User: The target is a YlbF family regulator from Chloroflexota, possibly a single domain of it: MNDQVNEDIEIASSSIVKQSARDFAAAIAETPQFKAFEQAAYAFRNDQAAQQAMQALQQKQQSLRPLMQLNALNNIQREELLELQSAFTSQPVVQEYFSAQVELTTLCQALGDELSGAIGLNYAAACVASCCG

The starting binder is an antibody Fv, with heavy and light variable domains: VH: QVHLVQSGAEVKEPGSSVTVSCKASGGTLHHLYISWVRQAPGQGLEWMGGIRLRHGKTTSAQRFQGRVTFTADESTTTVYMDLSSLRSDDTAVYYCARLSFVLFLSSSSTVLQIIDSWGQGTLVTVSS VL: EIVMTQSPATLSLSSGERATLSCRASRSVSDAVAWYQQKPGQAPRLLIYDELLSRTGFSARFAGSGSGTEFTLTISSLQSEDSAIYYCQQLGFFYTLTFGQGTKVEIK

This is the structural model for those sequences.
């Protein structure tokens, strides 16, 4: 099949491939996952409490990084990191941002898997009719 | 702090269906992901599937596909698990559980999902 | 398709002793597992999920460690309220959950 159908392979049709890539990107931008991610990222970036909590956690992580690499934190330092993480991750805009990020990543992984399947030699089975997707 | 309250215990006949509800309150409810986990007497925890409260997206463990349905009512922050064609080996305590995101600080602040809240459990007994 | 295997099935120790519970993944998915405690007649509850934050969260006596496919939970000084079943769960980005079969900890 592969060799019999390549008599006019579009190796020289890079413009068609480039246009398809632009169309694909435009379609991704219209997905609920991408729109939710943009909205959540905007809300997160503009939430003062969430940004202050993130900075506090990051500053503490940086100051403790040598001890963290040696697994040498004391209990007070561990409690402080847990409290800073909790103060950060408990913010509603942070949870929404993480959720939107995971949903978009999951979509991108599914699209990557679909492309790998379509490029692979096993397309002909239509991915077992159960999928059509 | 999110709190999950489940419906009461049920006794069912083989071949019938059961609906277990899980009402969420308190804490952050925006991207509420509810997993369902059951535990047969003397056995471990078995994941059944889950639902995102918003938008109603569901995932079911393959073992339960065709028998389990998850639904949600956003206005009451309640999710439902319907299990059909009950058998005696479906006798178990059914838990709803909230997935939440945390940072794994051992690496570059990787975002991971954990279960941070469990409902009290609903005993479903399938008698013959 | 991940199988989480815990050992031992039952661990019987005296109060004050150090308990070590093992959890092995059939393949490496992440370097983190979560540990849950379940007392009789109760729902499980989260204990710990990050090695760097060991001895924090719900109890200072609990420490998690490990990476790859081998993970441990250590209880530094066993007390009567620690009598429970402990489950490990692999962490990742996916919405599916896999639990170990549990280790029962008993106080002699």
């Amino acid at each position: 099949m592969n060799d019999q159908v390549n008599e006019d392979i579009e190796i020289a049709s890079s413009s068609i491939v480039k246009q398809s890539a632009r169309d694909f990107a435009a379609a991704i931008a219209e997905t609920p996952q991408f729109k939710a991610f943009e909205q959540a990222a905007y809300a997160f970036r503009n939430d003062q409490a969430a940004q202050q909590a993130m900075q506090a956690l990051q500053q503490k992580q940086q100051s403790l990084r040598p001890l963290m690499q040696l697994n040498a934190l004391n209990n007070i330092q561990r409690e402080e990191l847990l409290e800073l993480q909790s103060a950060f991750t408990s913010q509603p805009v942070v949870q929404e941002y993480f959720s939107a990020q995971v949903e978009l990543t999951t979509l991108c992984q599914a699209l990557g898997d679909e492309l790998s399947g379509a490029i692979g030699l096993n397309y002909a089975a239509a991915c077992v009719a159960s999928c059509c997707g | 702090q999110v709190h999950l309250v489940q419906s009461g215990a049920e006794v069912k006949e083989p071949g019938s269906s059961v609906t277990v509800s899980c009402k969420a309150s308190g804490g952050t409810l925006h991207h509420l992901y509810i997993s369902w986990v059951r535990q047969a007497p003397g056995q471990g925890l078995e994941w059944m599937g889950g639902i995102r409260l918003r938008h109603g997206k569901t995932t079911s463990a393959q073992r339960f596909q065709g028998r389990v349905t998850f639904t949600a009512d956003e206005s009451t922050t309640t999710v439902y698990m319907d299990l059909s064609s009950l058998r005696s080996d479906d006798t178990a305590v059914y838990y709803c559980a909230r997935l939440s995101f945390v940072l794994f600080l051992s690496s570059s602040s990787t975002v991971l999902q954990i279960i941070d809240s469990w409902g009290q459990g609903t005993l479903v007994t399938v008698s013959s | 398709e991940i199988v989480m295997t815990q050992s031992p099935a039952t661990l019987s120790l005296s109060s004050g002793e150090r308990a070590t519970l093992s959890c092995r993944a059939s393949r490496s998915v992440s370097d983190a597992v979560a540990w849950y405690q379940q007392k009789p007649g109760q729902a499980p509850r989260l204990l710990i999920y990050d090695e760097l934050l060991s001895r924090t969260g719900f109890s200072a006596r609990f420490a998690g460690s490990g990476s790859g496919t081998e993970f441990t939970l250590t209880i530094s000084s066993l007390q009567s309220e620690d009598s429970a079943i402990y489950y490990c769960q692999q962490l990742g980005f996916f919405y599916t959950l896999t639990f170990g079969q549990g280790t029962k900890v008993e106080i002699k």

Where does it sit?

Model: It lies on a mostly helical surface. CDR-H3 reaches Gln61, Gln85, Phe88 and Phe98 of the target, CDR-L2 covers Met68, Arg78, Leu81 and Leu82, and other loops meet Glu96, Val102 and Glu103. Binder residues carry H: or L:, target residues have no prefix, and numbering is sequential along each chain. All structures and outcomes here are computed predictions, untested by experiment.

User: The first step combines H:H31R, H:V102H, L:E51R and L:S54D. What happens?

Model: H:His31 rests against Glu96 and hydrogen-bonds to it, while H:Val102, L:Glu51 and L:Ser54 only graze Gln85, Asn71 and Arg78, respectively. Predicted affinity falls, so the start remains the incumbent. The variant has no reliable pose, leaving no contacts to explain the loss.

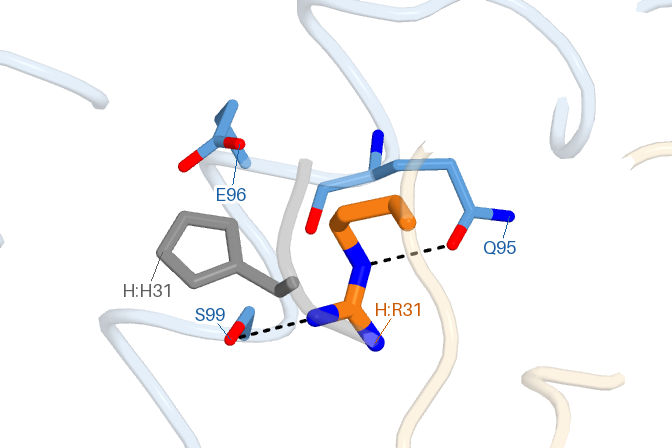
H:H31R near Gln95, Glu96 and Ser99, with the old side chain gray, the new one orange and target residues blue. In every panel, a dashed line is a polar contact in that particular model; only those that persist from model to model count as bonds in the text.

User: What about H:Y33Q, H:L103A, H:L105M and L:L52T?

Model: H:Tyr33 has no consistent contact. H:Leu103 lies against Gln85 and Phe88, with a backbone hydrogen bond to Gln85. H:Leu105 touches Gln61, and L:Leu52 touches Met68. Predicted binding is about level, and the incumbent stays. H:Ala103 keeps the bond and Phe88 but loses packing on Gln85, and L:Thr52 only brushes Met68. H:Met105 adds Met68 and Leu81, so gains and losses may cancel.

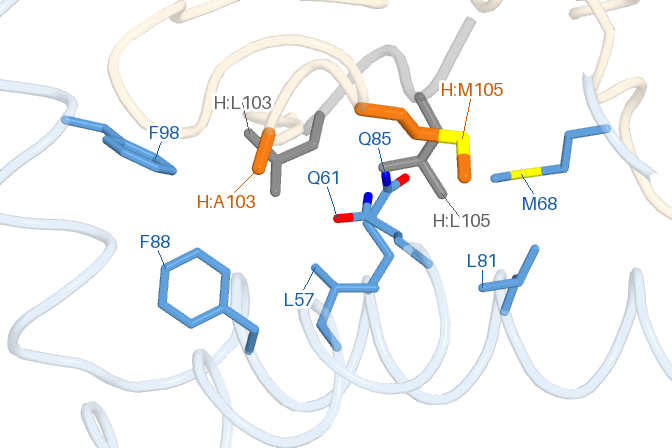
H:L103A and H:L105M among Gln61, Met68, Leu81, Gln85 and Phe88.

User: And H:H31R and L:S54D together with H:K57A and L:R55K?

Model: H:His31 bonds to Glu96, and L:Ser54 skims Arg78. H:Lys57 lightly touches Gln33 and Glu103, as L:Arg55 does Asn75 and Glu79. This set comes out far behind in the prediction, with no dependable pose. H:H31R and L:S54D appear in both losing sets, which makes them suspects despite their apparently complementary charges, but neither is isolated.

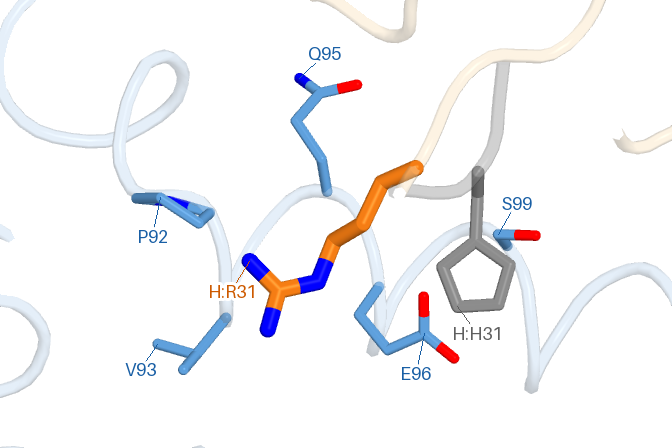
H:H31R beside Pro92, Gln95, Glu96 and Ser99.

User: How do L:Y49S and L:T56W fare?

Model: The framework residue L:Tyr49 hydrogen-bonds to Gln85, and L:Thr56 sits against Arg78. The pair is predicted to impair binding severely and is dropped. The placement is too uncertain to read. Serine may be too short to reach Gln85, or tryptophan too bulky beside Arg78.

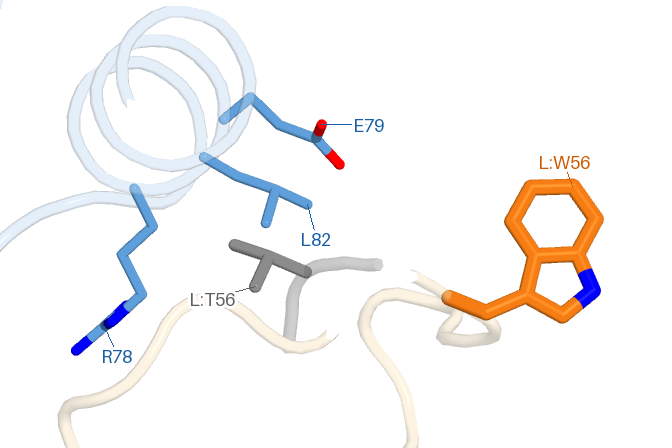
L:T56W near Arg78, Glu79 and Leu82, with the variant laid onto the earlier design's pose.

User: What do L:F93L and L:F94T do in CDR-L3?

Model: L:Phe93 only grazes Val102, and L:Phe94 only grazes Gln109. Predicted affinity rises, making this the new incumbent. L:Leu93 settles against Gln101 and Thr105, while L:Thr94 meets Thr105, Thr106 and Gln109, hydrogen-bonding to the last. L:Tyr95 gains a backbone bond to Thr106 and H:Gln113 reaches Val102, though H:Leu103 loses its packing on Gln85. Smaller side chains probably let the loop sit closer to this polar helix face, but the two changes share the credit.

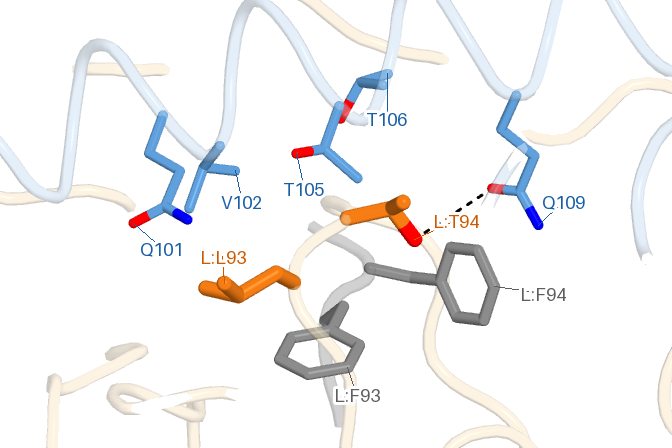
L:F93L and L:F94T along Gln101, Val102, Thr105, Thr106 and Gln109.

User: What about L:L52T by itself?

Model: L:Leu52 lies against Met68. With threonine, predicted binding is stronger, and the change is carried forward. L:Thr52 still touches Met68, and the differences lie elsewhere. H:Ser109 gains a hydrogen bond to Gln61, H:Leu103 regains Gln85 but leaves Leu57, and H:Arg52 loses its salt bridge with Glu103. A small resettling may be responsible, though the local contacts give no clear reason.

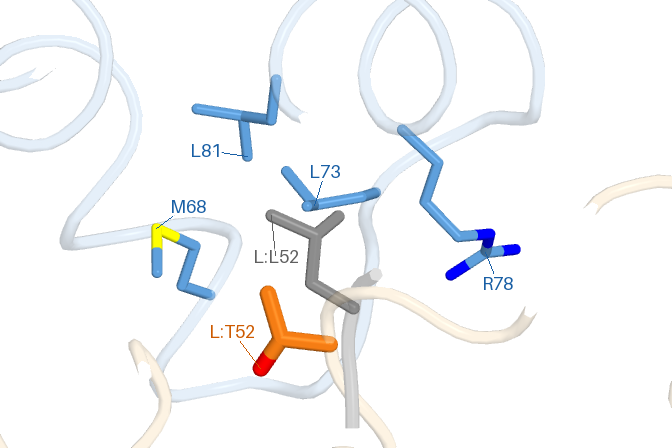
L:L52T near Met68, Leu73, Arg78 and Leu81.

User: How about H:S106G, H:V111P, L:V29I and L:L97V?

Model: Only H:Val111 has a regular partner, Phe98. Predicted affinity falls, so the incumbent holds. H:Pro111 keeps Phe98 and adds Gln101, and CDR-H3 forms new hydrogen bonds to Gln58 and Gln61. However, the H:Ser109 bond disappears, L:Thr52 leaves Met68 and L:Leu53 leaves Leu81. Glycine and proline may reshape the loop at the expense of CDR-L2 packing.

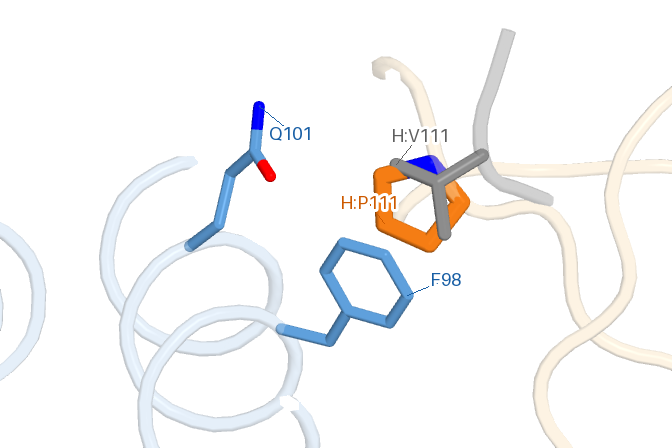
H:V111P beside Phe98 and Gln101.

User: And H:S108P alone?

Model: H:Ser108 makes no lasting contact with the target. Predicted binding is essentially unchanged, and the change is not kept. The proline also finds no partner, which probably explains the tie, although H:Phe101 loses Ser99 and L:Thr94 loses its bond to Gln109.

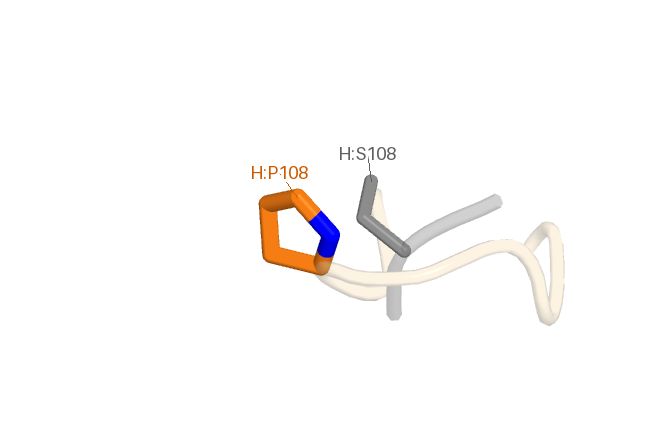
H:S108P, with no target residue near enough to draw.

User: What does H:V111D do?

Model: H:Val111 rests on the ring of Phe98. Predicted affinity falls sharply, and the incumbent stays. No trustworthy pose emerges. The likely cost is burying a carboxylate against an aromatic ring, a contact that nonpolar valine and proline both maintain.

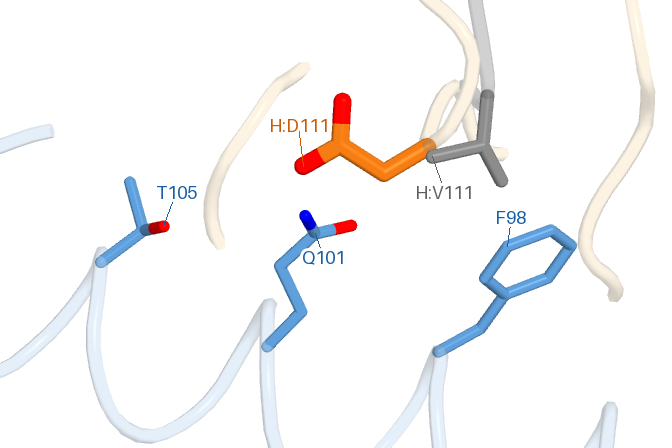
H:V111D near Phe98, Gln101 and Thr105.

User: What happens with H:F101Y, L:Y49D, L:L53R and L:T56K?

Model: H:Phe101 covers Phe98, Ser99 and Val102, and L:Leu53 covers Leu81 and Leu82. In the incumbent, L:Tyr49 just brushes Gln85 and L:Thr56 has no stable contact. Predicted binding is much weaker, so the set is discarded. H:Tyr101 hydrogen-bonds to Ser99 but loses Val102, L:Arg53 leaves both leucines, and L:Asp49 and L:Lys56 find no partner. H:Leu103 also loses its hold on Gln85. Putting a charge at the leucine patch is one plausible cause among several.

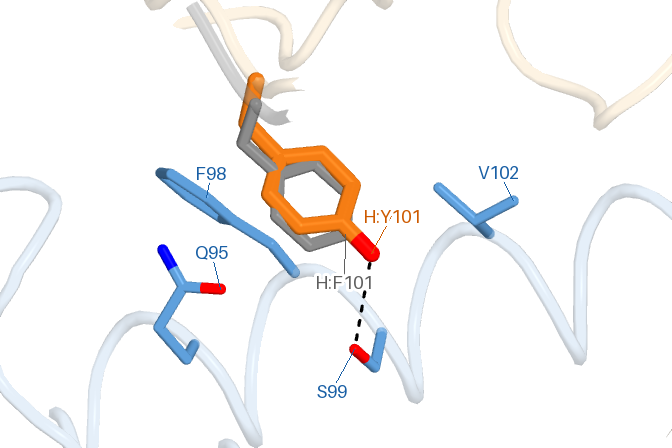
H:F101Y among Gln95, Phe98, Ser99 and Val102.

User: And H:L103G, L:Y49N, L:Y95W and L:T96S?

Model: H:Leu103 holds Gln85 and Phe88. L:Tyr95 touches Val102, Glu103 and Thr106, hydrogen-bonding to the latter two. L:Tyr49 and L:Thr96 skim Gln85 and Gln109, respectively. The variant comes out far behind in the prediction and is dropped. The pose shifts, and H:Gly103 merely grazes Phe98. L:Trp95 keeps both bonds, but L:Leu93 loses Gln101 and Val102. Since alanine at H:103 kept the Gln85 bond and Phe88, glycine may leave that anchor too flexible, though the other changes could contribute.

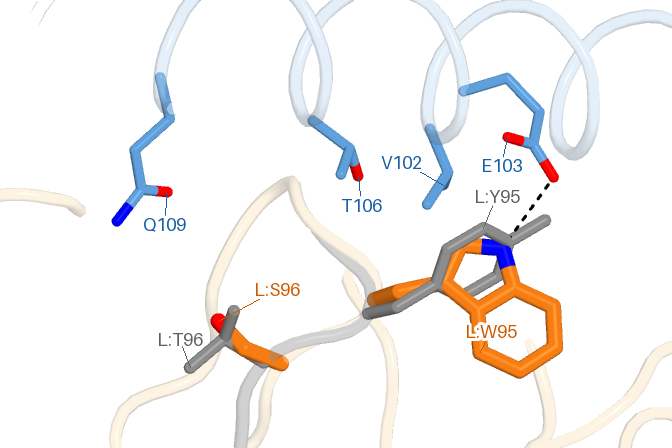
L:Y95W and L:T96S near Val102, Glu103, Thr106 and Gln109.

User: What about L:L93K?

Model: L:Leu93 now nestles against Gln101 and Val102. The change is predicted to impair binding, so leucine stays. L:Lys93 only brushes Val102, Thr105 and Gly133, and the H:Ser109 bond goes, although the H:Arg52 salt bridge returns. With phenylalanine also making scant contact, this spot seems to suit a medium-sized aliphatic side chain.

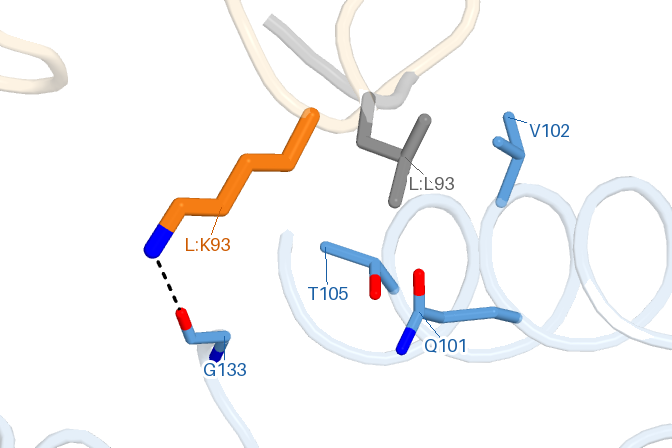
L:L93K near Gln101, Val102, Thr105 and Gly133.

User: How does a step with H:L105N, H:S106F, H:S108P and L:T52L turn out?

Model: H:Leu105 touches Gln61 and bonds to it through the backbone. Neither serine has a regular contact, and L:Thr52 touches Met68. This variant comes out ahead in the prediction and becomes the incumbent. H:Asn105 keeps the backbone bond, H:Phe106 covers Leu81, Leu82 and Gln85, and H:Pro108 fits against Met54, Leu57, Gln58 and Phe88. H:Leu103 adds Thr89 and Phe98, and the restored L:Leu52 meets Met68 and Asn71, while L:Leu53 gives up Leu81.

Burying more hydrophobic surface probably drives the gain. H:S108P alone was neutral, so its new packing seems to depend on the accompanying changes, and no single one can take the credit.

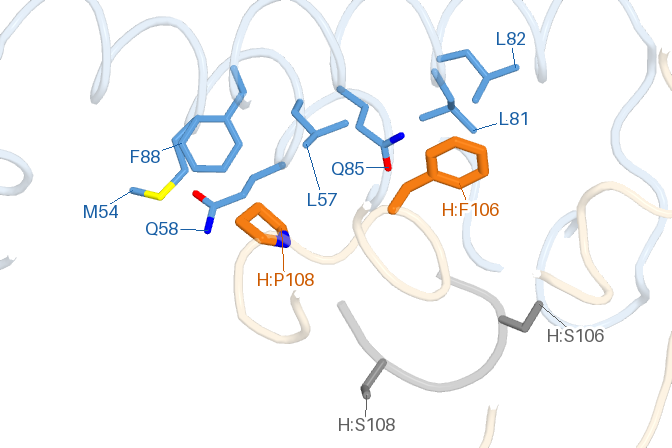
H:S106F and H:S108P among Met54, Leu57, Leu81, Leu82 and Phe88, with the old binder laid onto the new pose.

User: And L:Y95R?

Model: L:Tyr95 lies against Val102, Glu103 and Thr106, bonding to Glu103 and, through its backbone, to Thr106. Predicted affinity holds roughly steady, and tyrosine stays. L:Arg95 forms a salt bridge with Glu103 and keeps the backbone bond, but retains packing only on Val102. The charge pair may simply offset the lost ring contacts.

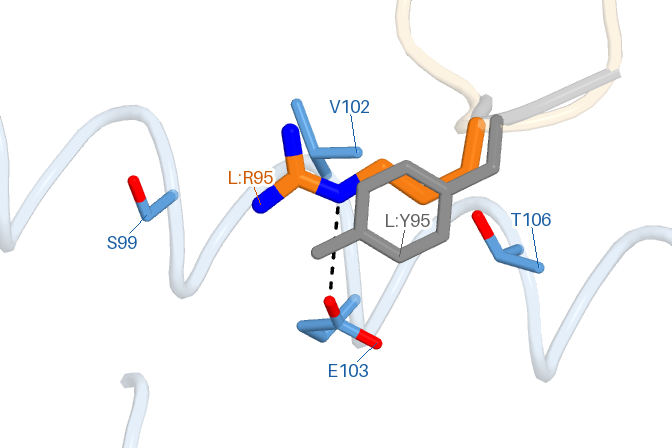
L:Y95R near Ser99, Val102, Glu103 and Thr106.

User: Which design is best overall?

Model: The incumbent, with a confidently modelled interface and far stronger predicted binding than the start. It carries H:L105N, H:S106F, H:S108P, L:F93L and L:F94T, with L:Leu52 restored: VH: QVHLVQSGAEVKEPGSSVTVSCKASGGTLHHLYISWVRQAPGQGLEWMGGIRLRHGKTTSAQRFQGRVTFTADESTTTVYMDLSSLRSDDTAVYYCARLSFVLFNFSPSTVLQIIDSWGQGTLVTVSS VL: EIVMTQSPATLSLSSGERATLSCRASRSVSDAVAWYQQKPGQAPRLLIYDELLSRTGFSARFAGSGSGTEFTLTISSLQSEDSAIYYCQQLGLTYTLTFGQGTKVEIK

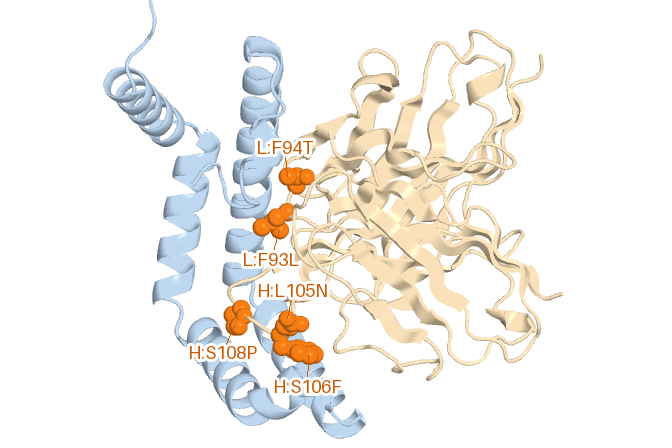
The final complex, with the target pale blue, the binder pale orange and side chains that differ from the start as orange spheres.

User: So what does this target want from a binder?

Model: The predictions favor nonpolar CDR-H3 side chains on its hydrophobic patches: H:Phe101 and H:Val111 on Phe98, H:Leu103 on Phe88, and, as a combination, H:Phe106 on Leu81 and Leu82 with H:Pro108 by Met54 and Leu57. Backbone bonds to Gln61 and Gln85 accompany that packing.

In CDR-L3, they favor aliphatic L:Leu93, small polar L:Thr94, and tyrosine or arginine at L:95 facing Glu103. H:His31 and H:Arg54 supply polar partners for Glu96, while L:Leu53 covers Leu82 and either leucine or threonine at L:52 can meet Met68.

They argue most directly against aspartate at H:111 and lysine at L:93. Arginine at H:31 or L:53, aspartate at L:54, glycine at H:103 and replacements of L:Tyr49 also warrant caution, though these appear only in combinations.